# Mutating a minibinder against a winged helix-turn-helix regulator

The target is a winged helix-turn-helix transcriptional regulator from a Candidatus Helarchaeota archaeon.

Target sequence: MEELIDPIVLFLKVLADSTRLKIIELLKNTEMTANDIELKLNKSQSTTSQQLSKLIAADILQVRREGVKKFYSIKHPEIFTVLSSVNSYISSRDKEKIEDIASKDIIDTLH

Starting binder: SEPEEELEEILAGFTKEEAEKLGEAIASIFMRRLEEKARRARETGSEEDREEARRYGEEMARSLARYEVAAARAARRQ

Co-folded model of the target and the binder:
């Protein structure tokens, strides 16, 4: 939410989460249902749904309906330019996350 | 530590070209969302939707202005 933080800073902080970054990379060239994403992430339905909702609210993902199924996709391909541009800053500021990434990456798309 | 300082610190690690590309990408995303809110307001005729679009546009304009100031300050340090 934006009550204490600049909207651009808030947007950038939505991207500072390993699960959300993994979702964005999974969808780079395709669309998937929540169930497909859940299986690829090996995360619970609840966790996956919460992260998809945050990405939709930040206008990073879009959804289309086909019958009772929802298909998620990248709304703005420019998101990959944003991720490329902030990589060095995120690495410097989040040293603990960097150590996790360097040893066994969950955020393979950034390295 | 307000938004401009935080943005300037983020941008200090960027080349000028990287900061420009990042700003353009963010602005493009925000502008498309503003266009969606404006379209909704026209379709519904709702005063609430018009006010939301106006508020969003003003907040985004202020945020982008802070970004530009921060980018200019960061570029001077290079």
């Amino acid at each position: 939410m934006e009550e204490l933080i600049d909207p651009i800073v808030l947007f950038l902080k939505v991207l500072a989460d390993s699960t959300r970054l993994k979702i964005i990379e999974l969808l780079k060239n395709t669309e998937m249902t929540a169930n497909d994403i859940e299986l690829k992430l090996n995360k619970s339905q609840s966790t996956t749904s919460q992260q998809l909702s945050k990405l939709i609210a930040a206008d990073i993902l879009q959804v289309r309906r086909e019958g009772v199924k929802k298909f998620y996709s990248i709304k703005h391909p420019e998101i990959f330019t944003v991720l490329s541009s902030v990589n060095s800053y995120i690495s410097s500021r989040d040293k603990e996350k960097i150590e996790d990434i360097a040893s066994k990456d969950i955020i393979d798309t950034l390295h | 530590s307000e938004p401009e300082e935080e943005l300037e610190e983020i941008l200090a690690g960027f080349t000028k070209e990287e900061a420009e590309k990042l700003g353009e990408a963010i602005a493009s995303i925000f502008m498309r969302r503003l266009e969606e809110k404006a379209r909704r307001a026209r379709e519904t005729g709702s005063e609430e939707d018009r006010e939301e679009a106006r508020r969003y546009g003003e907040e985004m304009a202020r945020s982008l202005a802070r970004y530009e100031v921060a980018a200019a300050r960061a570029a001077r340090r290079q």

The 78-residue binder began with three helices against the target. Helix 1 lay along target V9, L12 and K13. Helix 2 covered a hydrophobic patch around target I8, F11 and V82, while helix 3 met target D6, P7 and I8.

All structures and effects here came from computational prediction, not measurement. Each mutant was built on and compared with the reference, the best design up to that point.

## 1. F14W + Y56F

This mutant was predicted to enhance affinity. Loop residue F14 had only grazed target S85, V86 and Y89, whereas the larger tryptophan rested against V86 and Y89. Position 56 in helix 3 had no lasting target contact either way. Better packing is a plausible cause, though neither mutation was tested alone. Both were kept.

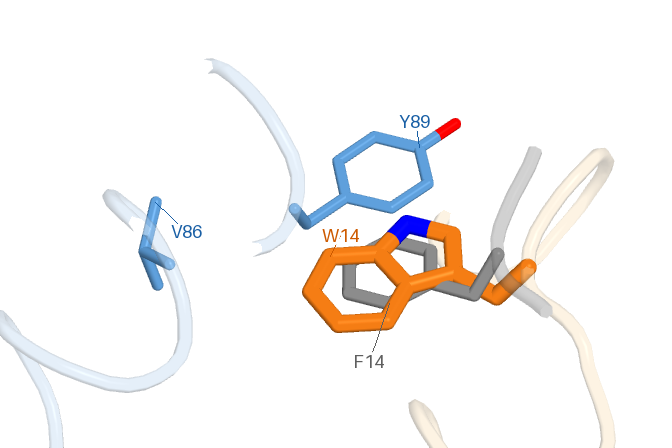
F14W near target V86 and Y89, with the old binder overlaid on the new pose (old side chain gray, new orange, target blue). Here and below, any dashes link polar atoms that lie close in one sampled model; the description keeps to bonds found in a majority of the models.

## 2. L7Q

Following L7Q, the complex showed impaired binding in the model. L7 in helix 1 had nestled against target I8 and V9, and the mutant could not be placed reliably. Polar glutamine probably suits these hydrocarbon neighbors poorly.

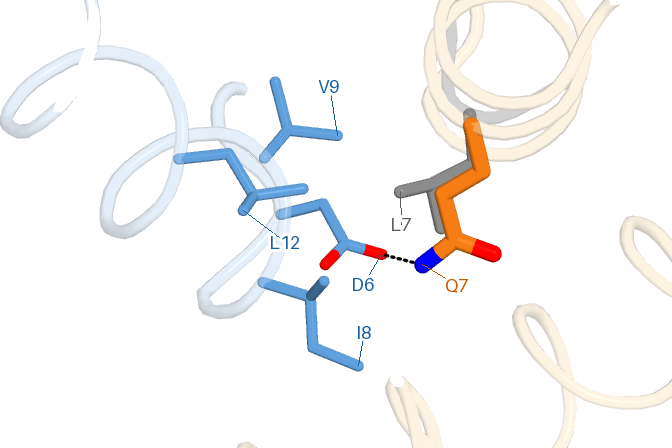
L7Q with target D6, I8, V9 and L12.

## 3. E18L + R33I

Relative to the reference, this helix 2 pair made a poorer predicted binder. L18 retained contact with target Y89 and added S88. I33 still touched target D59 and H76, but lacked arginine's salt bridge to D59 and hydrogen bond to the A58 backbone. Those losses may have outweighed the added contact.

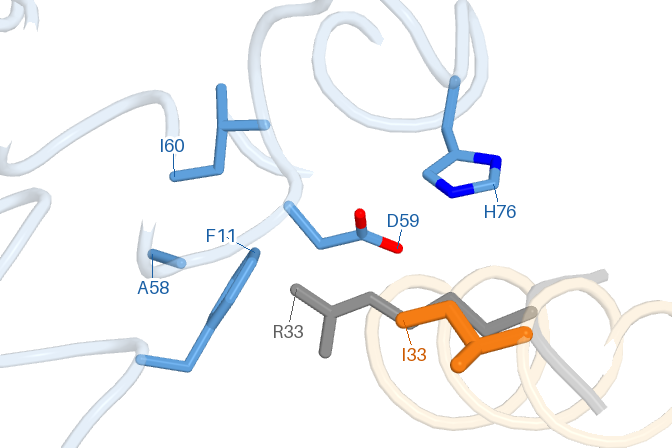
R33I with target F11, A58, D59, I60 and H76.

## 4. I10Y

Introducing I10Y was expected to weaken binding. Tyrosine touched target L12 as isoleucine had, but binder I26 lost L12, R33 lost its bond to target A58, and E59 left target P7. The bulky ring may have nudged the binder out of position.

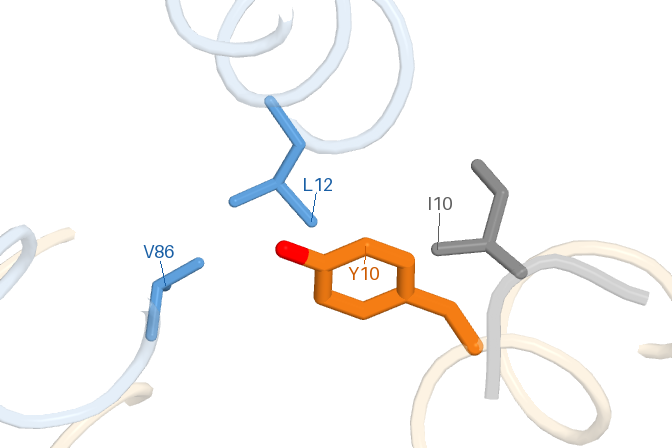
I10Y with target L12 and V86.

## 5. E36S

The modelled interface after E36S was plausibly less stable. In the reference, E36 of helix 2 only brushed target K75 and H76. Serine made no sustained contact, and binder R33 lost its bond to target A58. Even a loosely placed acid may help near a lysine.

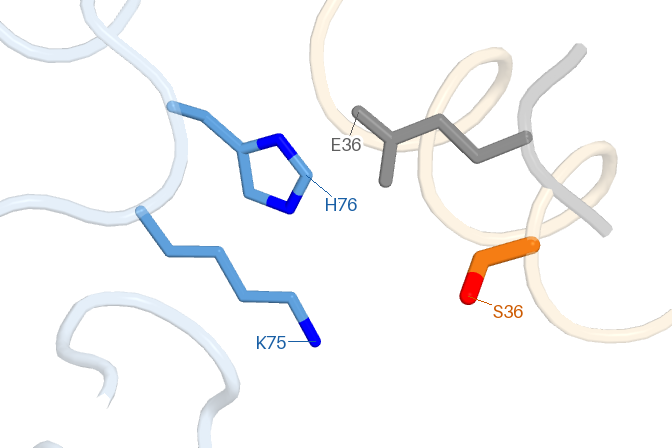
E36S with target K75 and H76.

## 6. E36D

E36D was predicted to enhance affinity. Aspartate formed a salt bridge with target K75 and a hydrogen bond to H76, although it lay near the like-charged target D59, and binder I29 and R33 lost contact with H76. Together with E36S, this suggested that a short acid fits best here. The mutant became the reference.

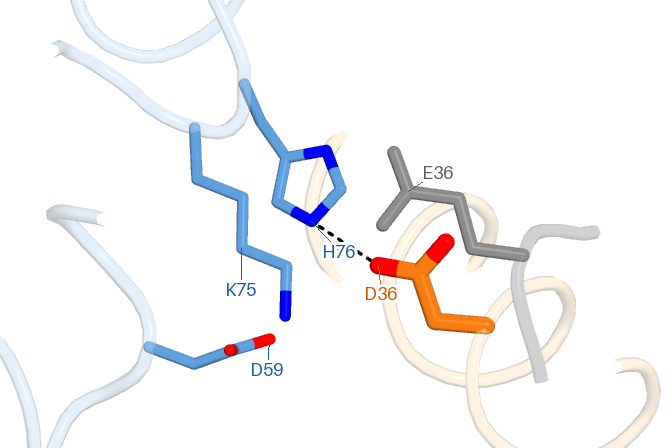
E36D with target D59, K75 and H76.

## 7. K21H + I26W

Following these mutations, predicted binding was severely impaired. In helix 2, K21 had scarcely reached target S85, but I26 had sat against target I8, F11 and L12. No dependable pose emerged. Crowding by tryptophan is a reasonable suspect, though the two effects could not be separated.

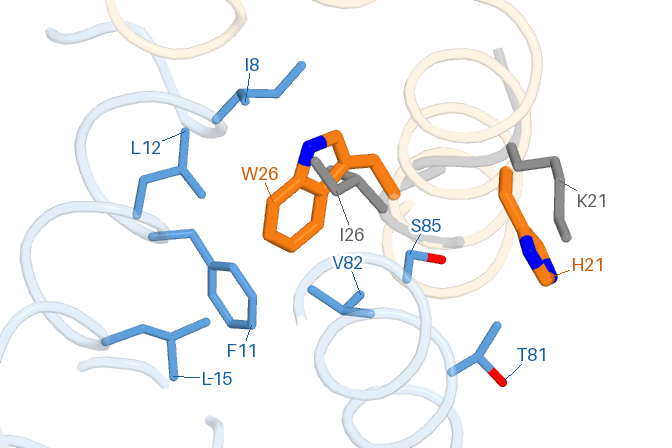
I26W and K21H with target I8, F11, L12, L15, T81, V82 and S85.

## 8. R32Q

R32Q made a far poorer binder in the prediction. R32 in helix 2 had touched target H76 and formed a salt bridge with E78. Glutamine kept only H76, and binder D36 lost its hydrogen bond to that histidine. These polar losses may have mattered more than the contacts binder E18 and I29 regained.

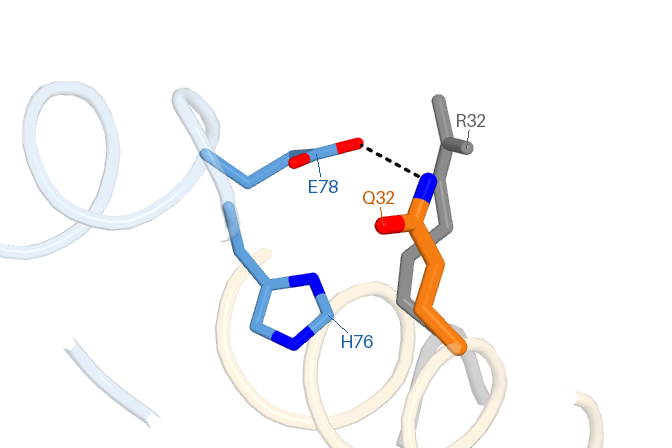
R32Q with target H76 and E78.

## 9. P3L + R32A + L64F

With these three mutations, binding was expected to improve. In helix 1, L3 traded proline's contact with target D6 for E3 and I5, L7 gained target D6 and I8, and I10 shifted from target L12 to V9. F64 in helix 3 stayed on target I8.

Like glutamine, A32 kept target H76 and gave up E78, so that salt bridge was not indispensable. The other mutations may have compensated, or alanine may have favored the helix. All three were carried forward.

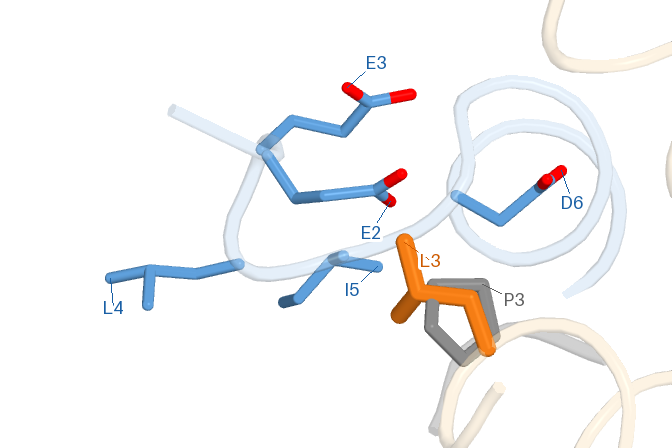
P3L with target E2, E3, L4, I5 and D6.

## 10. E18S + I29Q + F30W

The computed interface after these helix 2 mutations was far less stable, and its geometry was uncertain. E18 had touched target Y89 and paired with R93. I29 had met target F11, H76, E78 and I79, and F30 had covered P7, I8 and F11. Lost charge, buried polarity or excess bulk could each have contributed.

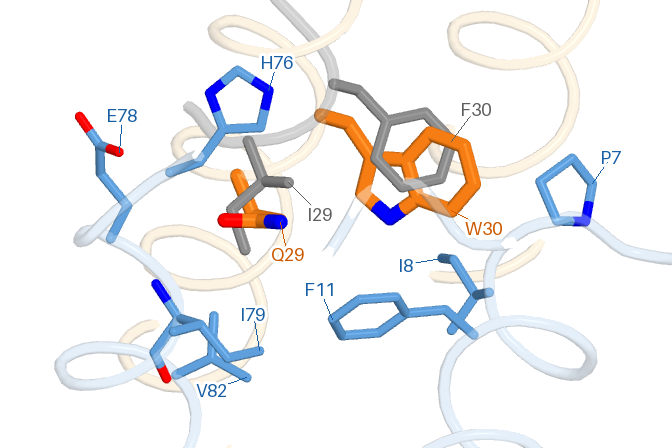
I29Q and F30W with target P7, I8, F11, H76, E78, I79 and V82.

## 11. I29L

I29L was predicted to raise affinity. Leucine touched the same target residues, F11, H76, E78 and I79, so the contacts did not explain the gain. Its different branching may fit the site or the helix better. It joined the reference.

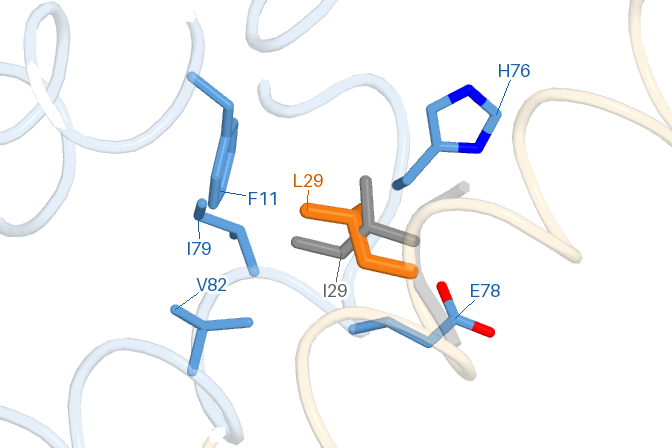
I29L with target F11, H76, E78, I79 and V82.

## 12. E6M

Following E6M, modelled binding was impaired. E6 in helix 1 had leaned on target V9 and formed a salt bridge with K13. Methionine skimmed both, and neighboring contacts rearranged. The charge pair probably helped anchor this helix.

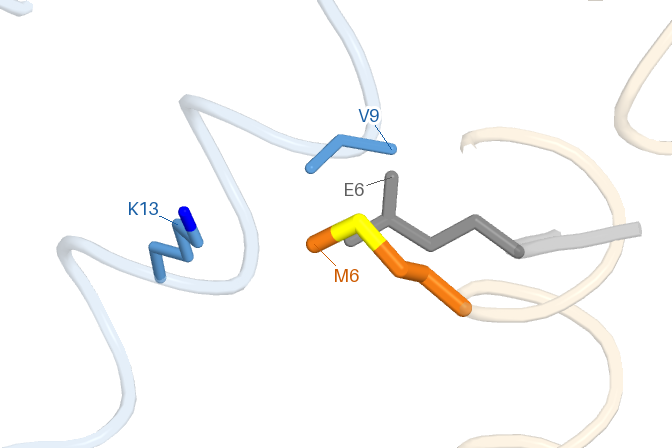
E6M with target V9 and K13.

## 13. A25M + K37S + F64W

This combination made a much poorer predicted binder, with no trustworthy placement. A25 in helix 2 had fitted against target T81 and V82, K37 had hardly met target D59, and F64 had contacted target I8. Enlarging either close-fitting side chain could have caused crowding.

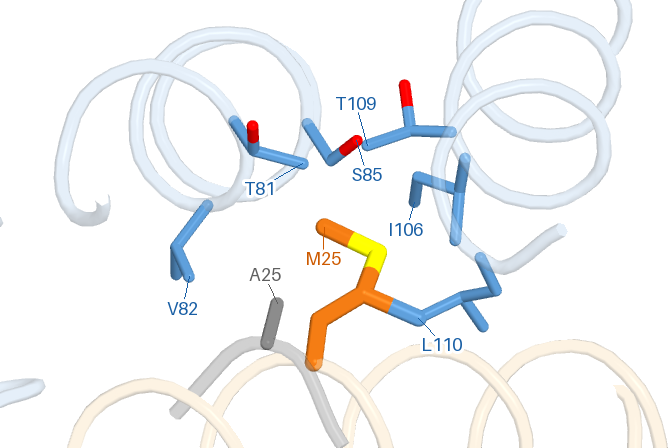
A25M with target T81, V82, S85, I106, T109 and L110.

## 14. F30L + R66Y

Introducing this pair was expected to weaken binding sharply. It removed the F30 ring from target P7, I8 and F11, along with the salt bridge from R66 in helix 3 to target D6. The model found no convincing arrangement, and either loss might have been responsible.

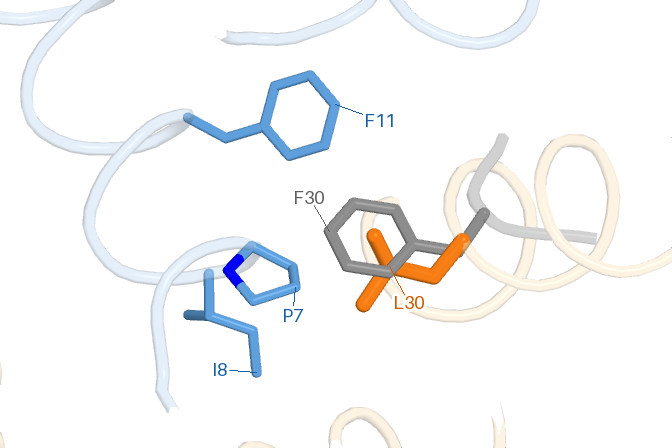
F30L with target P7, I8 and F11.

## 15. I10E + S28D + A32L

The predicted interface after these mutations was much less stable, and the pose was unresolved. I10 had touched target V9, S28 had lain at the fringe of target E78, and A32 had met target H76. Acids beside a hydrophobic residue and a glutamate were plausibly unfavorable, but no mutation was isolated.

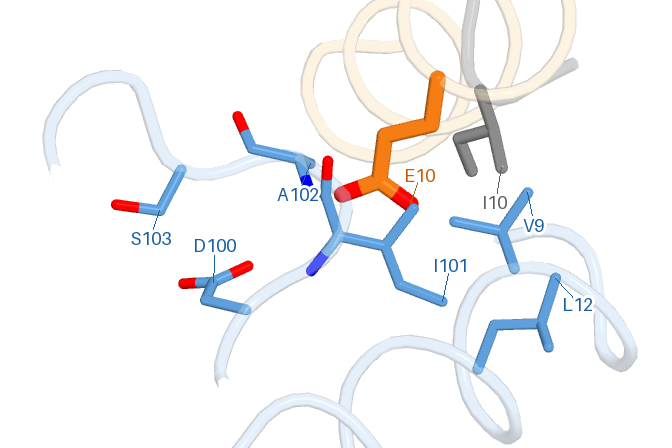
I10E overlaid on the earlier design's pose, with target V9, L12, D100, I101, A102 and S103.

## 16. F30L

F30L alone was predicted to lower affinity greatly. Leucine kept target P7 but lost I8 and F11, and binder E6 and L7 also shed contacts. The aromatic ring appeared necessary to span this patch, and its loss could have accounted for mutant 14.

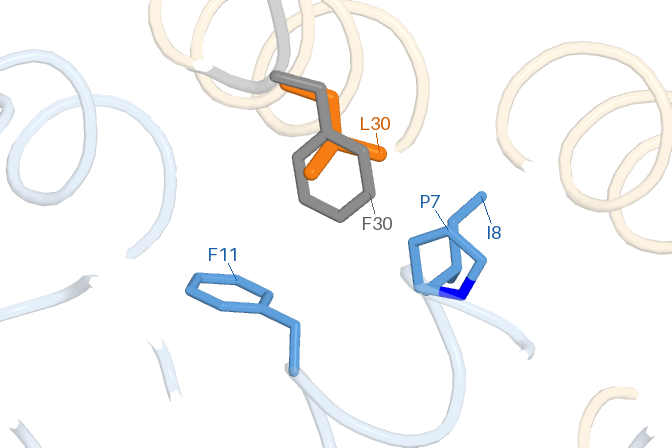
F30L with target P7, I8 and F11.

## What the predictions favor for this target

The best design was mutant 11, carrying P3L + F14W + I29L + R32A + E36D + Y56F + L64F. It was predicted to bind far better than the start, with a confidently modelled interface.

Final binder: SELEEELEEILAGWTKEEAEKLGEAIASLFMARLEDKARRARETGSEEDREEARRFGEEMARSFARYEVAAARAARRQ

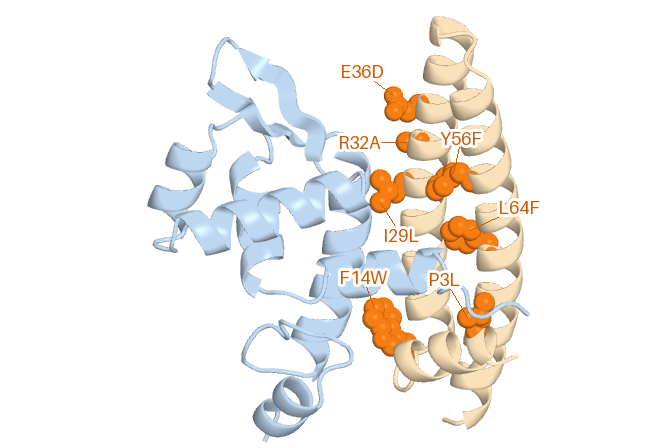
The final complex, with the target pale blue, the binder pale orange and side chains differing from the start as orange spheres.

The predictions favored a hydrophobic center over target P7, I8, V9, F11 and L12, with binder F30, L7 and L29 best supported by single mutations. Isoleucines at 10 and 26 and a small A25 completed it. W14 and F64 added aromatic contacts with target Y89 and I8, though both arrived in combinations.

Around this center, the models favored complementary charges: binder E6 with target K13, R33 with D59, and R66 with D6, the latter two tested only alongside other mutations. Aspartate was preferred at binder position 36, although only its contact with target H76 persisted in the final model.

The predictions argued against shrinking F30, making position 7 polar, enlarging I10, placing glutamine at 32, or removing the acids at 6 and 36. More tentatively, they disfavored extra bulk at binder positions 25 and 26.